The target is 4a-hydroxytetrahydrobiopterin dehydratase from Nitrobacteraceae.

Target sequence: MAFEALFAKDLAKDLDKTPASLDELRTRVFYALQRHPLCRQVEFDIVSTPRTRRTNWTVSLHSVQPGALWTAHEIVADIQEAYELAAAA

Starting minibinder: SEEDEPVQRFIIEVENDDFDLIIDLLEREDGTYIIEAELIPKKGKKKKKEKEITLVKKGNKKEMQKFLDKFGKLVEEGDNDELLKTIIKFFLNQ

The two are predicted to dock like this:
Amino acid sequence: MAFEALFAKDLAKDLDKTPASLDELRTRVFYALQRHPLCRQVEFDIVSTPRTRRTNWTVSLHSVQPGALWTAHEIVADIQEAYELAAAA
Amino acid sequence: SEEDEPVQRFIIEVENDDFDLIIDLLEREDGTYIIEAELIPKKGKKKKKEKEITLVKKGNKKEMQKFLDKFGKLVEEGDNDELLKTIIKFFLNQ
Repeated sequence: MAFEALFAKDLAKDLDKTPASLDELRTRVFYALQRHPLCRQVEFDIVSTPRTRRTNWTVSLHSVQPGALWTAHEIVADIQEAYELAAAA
Repeated sequence: SEEDEPVQRFIIEVENDDFDLIIDLLEREDGTYIIEAELIPKKGKKKKKEKEITLVKKGNKKEMQKFLDKFGKLVEEGDNDELLKTIIKFFLNQ
């Protein structure tokens, strides 16, 4: 298998996104959720999803309030469009 | 890309005395959704985990938003019986 083919395939997946560490993503998601009154008590973890086409990460929610889930989903989706989870350096 | 590879994914985890549940919301390229539920019932005073039940449903944004709004309310209220009934009813109403 040619290195160039493997490298190009992986690289093309996320070319337009800003790399972020797990801590940076957690912070960005946390503050984005805090800005919405219904999401302020939401608890979550960052989860790697390398087989998802437009993002290599998501969140797993553990504590939610009524009406918070779809809003949290949309907030997270917006961040996923801008940031990717950086590979270990 | 593979036909079943989602474009975005969102996960909700619920753990209570009656069951463990993972909801996996998967957005497809055409803007429709696949929602998957992995349900592990617990039984008896020792909360013995039973066989996992996997439920899968396709639907549009409105259906998923409506379900998740009701789901979130029931999780917060702690009404595990009504939550389970709502989950089963939603997934079996294909």

Every structure and binding outcome here comes from prediction, and nothing has been measured.

Q: What does phenylalanine in place of Tyr33, on the binder's third strand, do?

A: The mutant outperforms the starting design in silico and becomes the reference, the best design so far, on which new replacements are made. Both rings rest against target Trp70. Dropping the hydroxyl may suit that largely nonpolar neighbour, though the contacts show no clear gain.

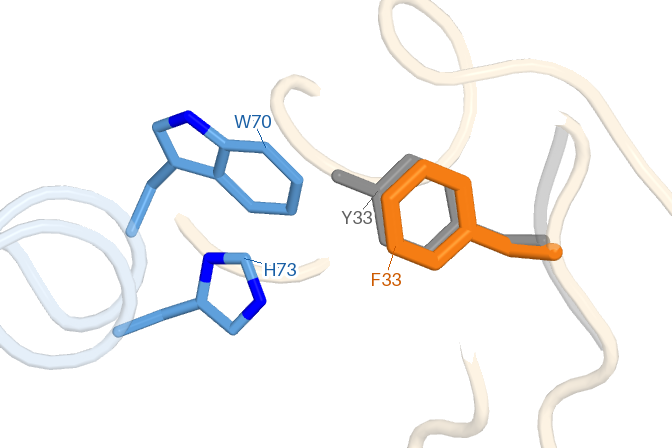
Phenylalanine in place of Tyr33 near target Trp70 and His73, with the old side chain gray, the new one orange and target residues blue. Here and below, any dashes link polar atoms that lie close in one sampled model; the text follows the consensus of the predictions, so the two can differ.

Q: What about arginine in place of Glu13, on the first strand, with aspartate in place of Lys73, on the first helix?

A: This pair comes out behind in the prediction and is dropped. Arg13 keeps the hydrogen bonds to target Ser60 and the Leu61 backbone, but loses glutamate's bond to target His62. Binder position 73 hardly reaches the target in either form, so that lost bond is the more visible suspect.

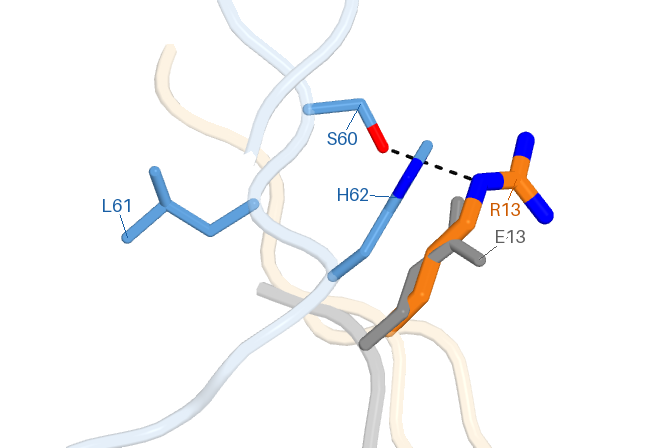
Arginine in place of Glu13 beside target Ser60, Leu61 and His62.

Q: How does the first strand take alanine in place of Gln8 and leucine in place of Phe10?

A: The predicted effect is strongly negative, and the reference stands. Gln8 only grazes the target, while Phe10 lies against target Val59, Leu61, Ala72, His73 and Val76. The mutant has no reliable bound arrangement, so its contacts cannot show which replacement is responsible.

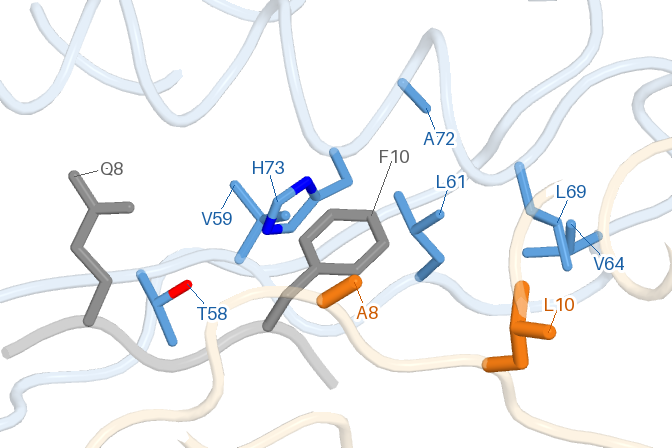
Leucine in place of Phe10 and alanine in place of Gln8, overlaid on the reference pose near target Thr58, Val59, Leu61 and His73.

Q: What follows from lysine in place of Val7 and leucine in place of Phe10, on the first strand, plus isoleucine in place of loop residue Glu50?

A: The mutant comes out ahead in the prediction, and all three replacements enter the reference. Lys7 gives up valine's backbone bond to target Arg54 and sits near that like charge, but forms a salt bridge with target Glu81. Leu10 still meets target Val59, Leu61 and His73, and its backbone bonds to Thr58. Binder position 50 makes no lasting contact before or after.

The new charge pairing may help, though credit cannot be divided. Leucine is evidently acceptable in this setting, which casts suspicion on the earlier Ala8.

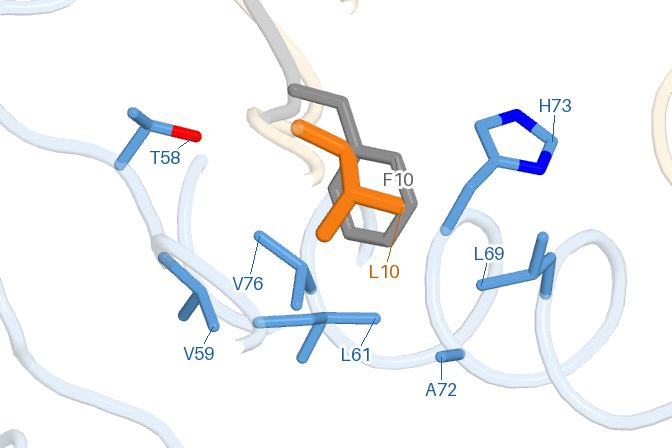
Leucine in place of Phe10 among target Thr58, Val59, Leu61 and His73.

Q: Suppose the first strand takes methionine in place of Arg9, and the first helix glutamate in place of Lys61?

A: The result underperforms badly in silico and is set aside. Met9 still touches target His73 and Ala77, but cannot reproduce arginine's hydrogen bond to Gln80 or salt bridge to Glu81. Glu61 stays against target Trp70 while bringing a negative charge close to target Glu74. Both replacements plausibly worsen the match to this acidic stretch of helix.

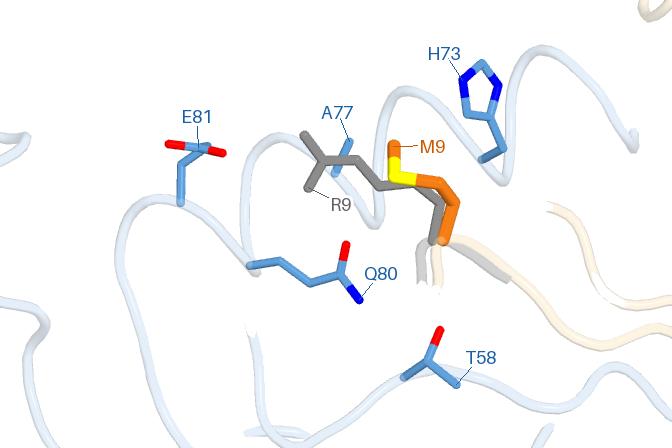
Methionine in place of Arg9 facing target His73, Ala77, Gln80 and Glu81.

Q: What happens with tyrosine in place of loop residue Glu5, and valine in place of Ile11 and glycine in place of Phe33 on the strands?

A: The mutant falls far behind in the prediction, with no dependable docking, and is discarded. In the reference, Glu5 touches target Thr52 and Arg54, Ile11 pairs its backbone with target Val59 and Leu61, and Phe33 covers target Trp70 and His73. Valine trims the strand's packing surface and glycine removes a whole ring, so lost bulk is one likely cause.

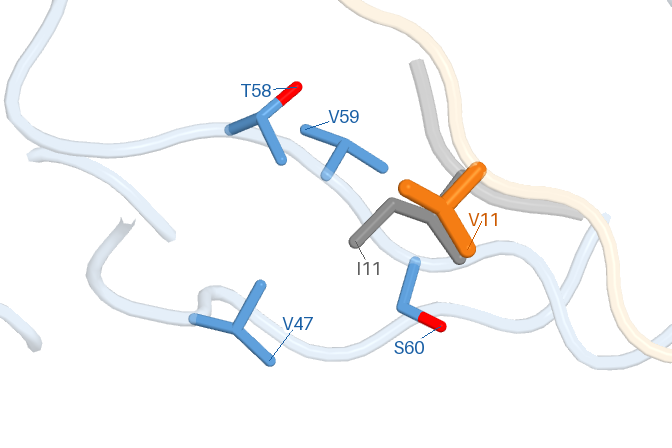
Valine in place of Ile11, overlaid on the reference pose near target Val47, Thr58, Val59 and Ser60.

Q: And glutamate in place of Pro6, just before the first strand, with proline in place of Arg9 within it?

A: The predicted effect is sharply negative, so neither is kept. No trustworthy complex emerges. In the reference, the backbones of Pro6 and Arg9 bond to target Arg54 and Thr58 respectively. Proline lacks a backbone NH and fits strands poorly, so it may disrupt pairing as well as removing arginine's polar contacts.

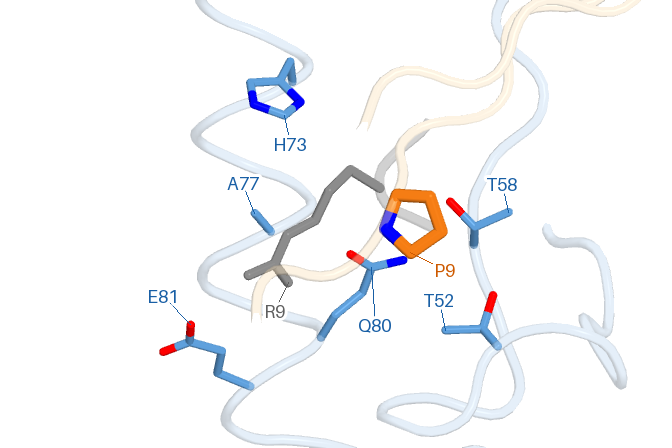
Proline in place of Arg9 near target Thr58, His73, Gln80 and Glu81.

Q: How does aspartate in place of Glu5 fare alongside proline in place of Lys61 and histidine in place of Gln65, both in the first helix?

A: This mutant underperforms by a wide margin in silico, leaving the reference unchanged. Its position on the target is uncertain. Lys61 and Gln65 both lean on target Trp70 in the reference, and a proline could distort the helix that presents them.

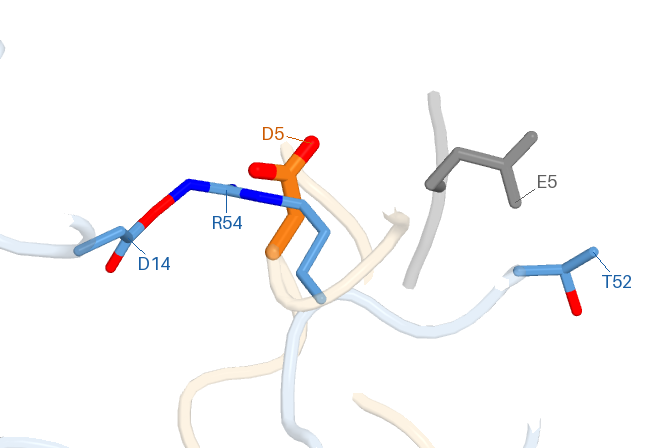
Aspartate in place of Glu5, overlaid on the reference pose near target Asp14, Thr52 and Arg54.

Q: What do lysine in place of Gln65 and alanine in place of Glu76 do in that helix?

A: The predicted effect is positive, and both join the reference. The partners stay the same: target Trp70 for position 65 and target Pro66 for position 76. Lysine's long chain can lie along an aromatic ring, and alanine favors a helix and puts no charge against proline. Either might help, as might new hydrogen bonds from binder Glu5 and Gln8 to the target loop at Arg54 and Arg51.

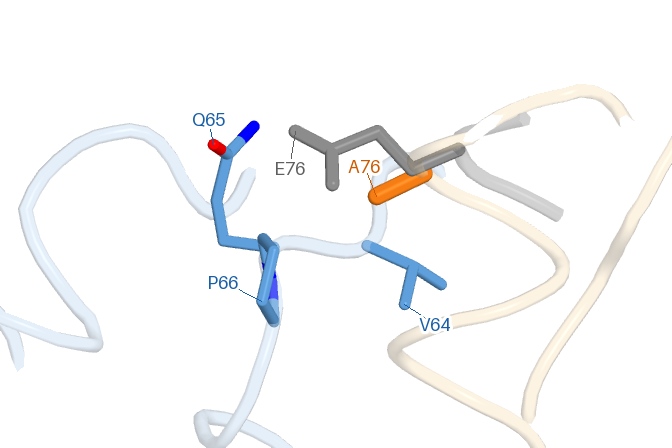
Alanine in place of Glu76 beside target Val64, Gln65 and Pro66.

Q: What comes of glutamate in place of Pro6 combined with serine in place of Phe33?

A: The pair lands well behind in the prediction and is dropped. No convincing bound structure is found. Serine is probably too small and polar to cover target Trp70 and His73, while glutamate loosens a loop whose Pro6 backbone bonds to target Thr52. Either could matter.

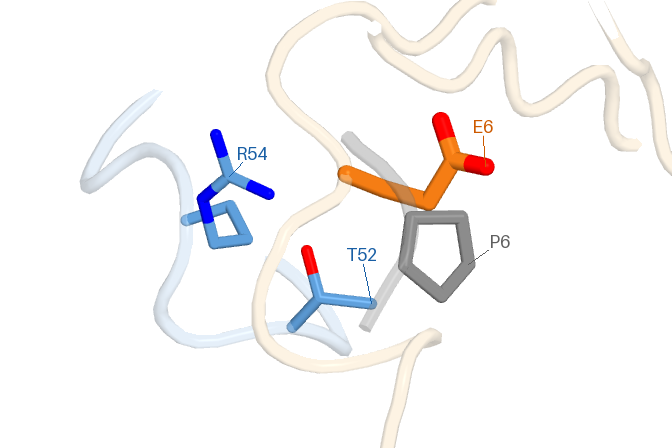
Glutamate in place of Pro6, overlaid on the reference pose near target Thr52 and Arg54.

Q: How about aspartate in place of Glu5, with phenylalanine in place of both Leu10 and Ile12 on the first strand?

A: The mutant underperforms heavily in silico, and the reference holds. Phe10 adds contacts with target Leu69 and Ala72, and Phe12 reaches beyond Leu69 to Leu61, His62 and Val64. Asp5 forms a salt bridge with target Arg53, but several hydrogen bonds to that loop disappear. Two large rings may crowd the interface and shift the strand, despite touching more residues.

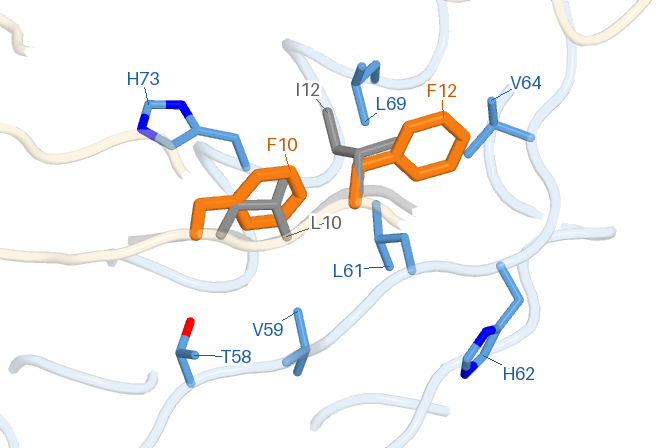
Phenylalanine in place of Leu10 and Ile12 near target Val59, Leu61, Val64 and Leu69.

Q: What if the binder has aspartate in place of Glu5, glutamine in place of Pro6 and asparagine in place of Arg9?

A: The prediction is about level, so the reference stays. Positions 5 and 6 now only brush the target loop. Asn9 loses the links to target Gln80 and Glu81 but hydrogen-bonds to His73, while binder Lys7 picks up Gln80. Arginine's salt bridge therefore seems dispensable when other polar contacts compensate.

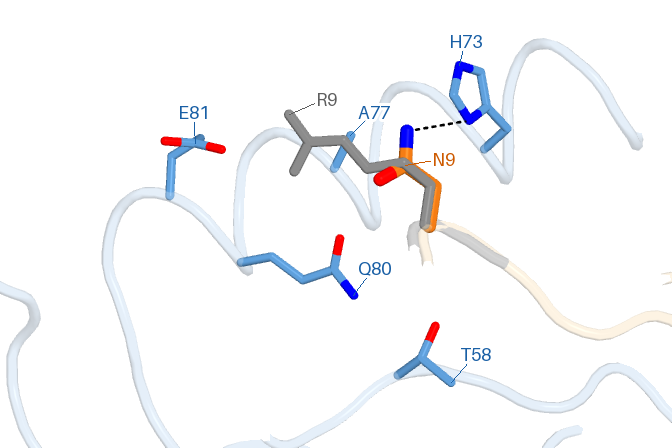
Asparagine in place of Arg9 near target Thr58, His73, Gln80 and Glu81.

Q: In the first helix, what is the effect of valine in place of Leu68 and leucine in place of Phe71?

A: It is strongly negative in the prediction, and both are left out. Val68 still meets target Leu69 and Trp70, but Leu71 loses phenylalanine's contact with Leu69. The smaller side chains probably cover this hydrophobic patch less well, and valine is also a poorer helix former.

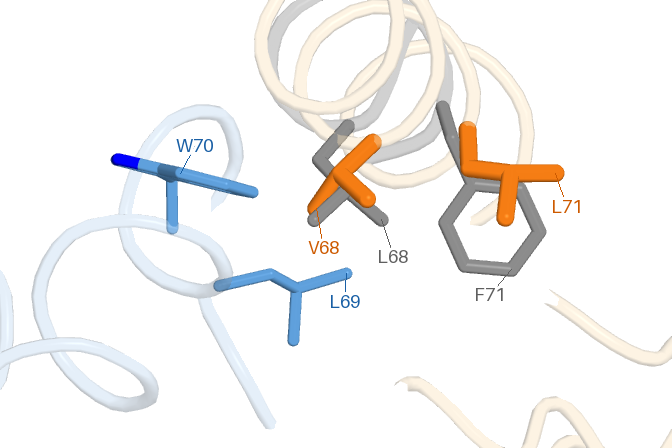
Valine in place of Leu68 and leucine in place of Phe71 beside target Leu69 and Trp70.

Q: What about arginine in place of Lys7, with methionine in place of Leu25 and valine in place of Leu26 on the second strand?

A: The mutant comes out far behind in the prediction and is not kept. Arg7 remains near the like charge of target Arg54 but loses the Glu81 salt bridge, which may explain part of the drop. Met25 adds target Trp70 to its His73 contact, while Val26 loses a faint touch on the target loop. Binder Glu5 also loses its bonds there.

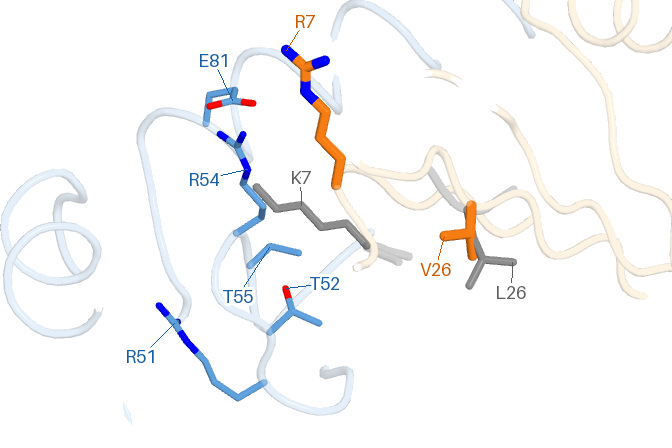
Arginine in place of Lys7 and valine in place of Leu26 near target Arg51, Thr52, Arg54 and Glu81.

Q: How do aspartate in place of Glu5, asparagine in place of Gln8 and arginine in place of Lys65 fare together?

A: They make little difference in silico, and the reference is retained. Asp5 still hydrogen-bonds to the target loop, and Arg65 still rests on target Trp70. Asn8 exchanges target Pro50, Arg51 and Thr58 for Ala77 and a hydrogen bond to Glu81. These similar side chains appear to trade contacts evenly.

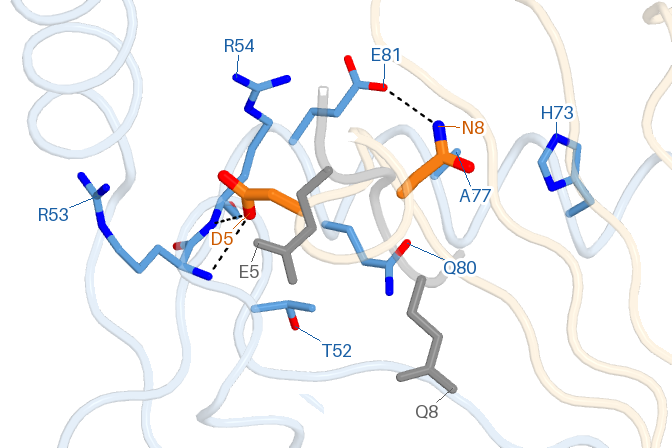
Asparagine in place of Gln8 and aspartate in place of Glu5, with the reference overlaid on the new pose, near target Arg53, Arg54, Ala77 and Glu81.

Q: What results from glycine in place of Lys7 and methionine in place of Ala76?

A: The predicted effect is large and negative, so the reference remains. Gly7 loses the salt bridge to target Glu81, and binder Glu5 loses its bonds to the target loop. Met76 adds target Gln65 to its Pro66 contact. A more flexible strand without its charge pairing is a plausible cause, though methionine may contribute.

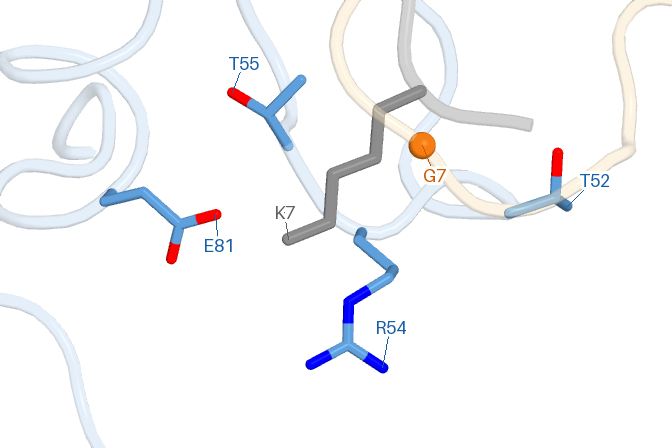
Glycine in place of Lys7 near target Thr52, Arg54, Thr55 and Glu81.

The best design overall carries Lys7, Leu10, Phe33, Ile50, Lys65 and Ala76. It far outperforms the starting design in silico, with a confidently predicted interface.

Final sequence: SEEDEPKQRLIIEVENDDFDLIIDLLEREDGTFIIEAELIPKKGKKKKKIKEITLVKKGNKKEMKKFLDKFGKLVAEGDNDELLKTIIKFFLNQ

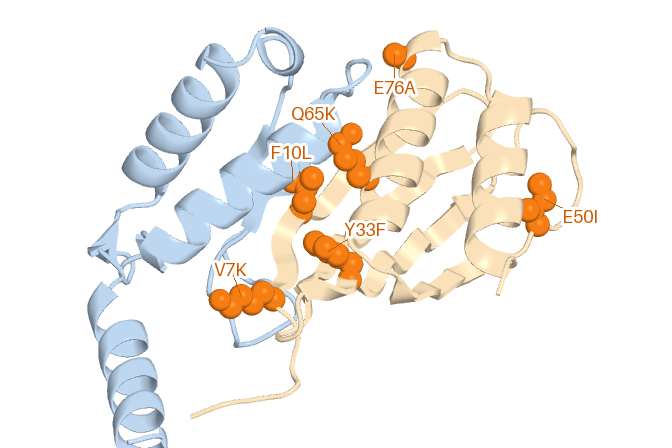
The final complex, with the target pale blue, the binder pale orange and side chains that differ from the start as orange spheres.

The predictions favor a binder whose first strand pairs with the target's strand at Thr58 to Leu61. Along it, they favor lysine at 7 reaching target Glu81, polar side chains at 8 and 9, medium-sized hydrophobic ones at 10 to 12, and glutamate at 13 for target Ser60 and His62. Binder Asp24, Glu29 and Glu36 pair with target Arg51 and Arg54.

Around target Leu69 and Trp70, the models favor Phe33, Leu68 and Phe71, flanked by long positive side chains at 61 and 65, with alanine at 76 against target Pro66. Although these changes were tested only in combination, the predictions argue against shrinking the hydrophobic cover, putting rings at both 10 and 12, placing an acid near target Glu74, and introducing proline or glycine into the contacting strands or helix.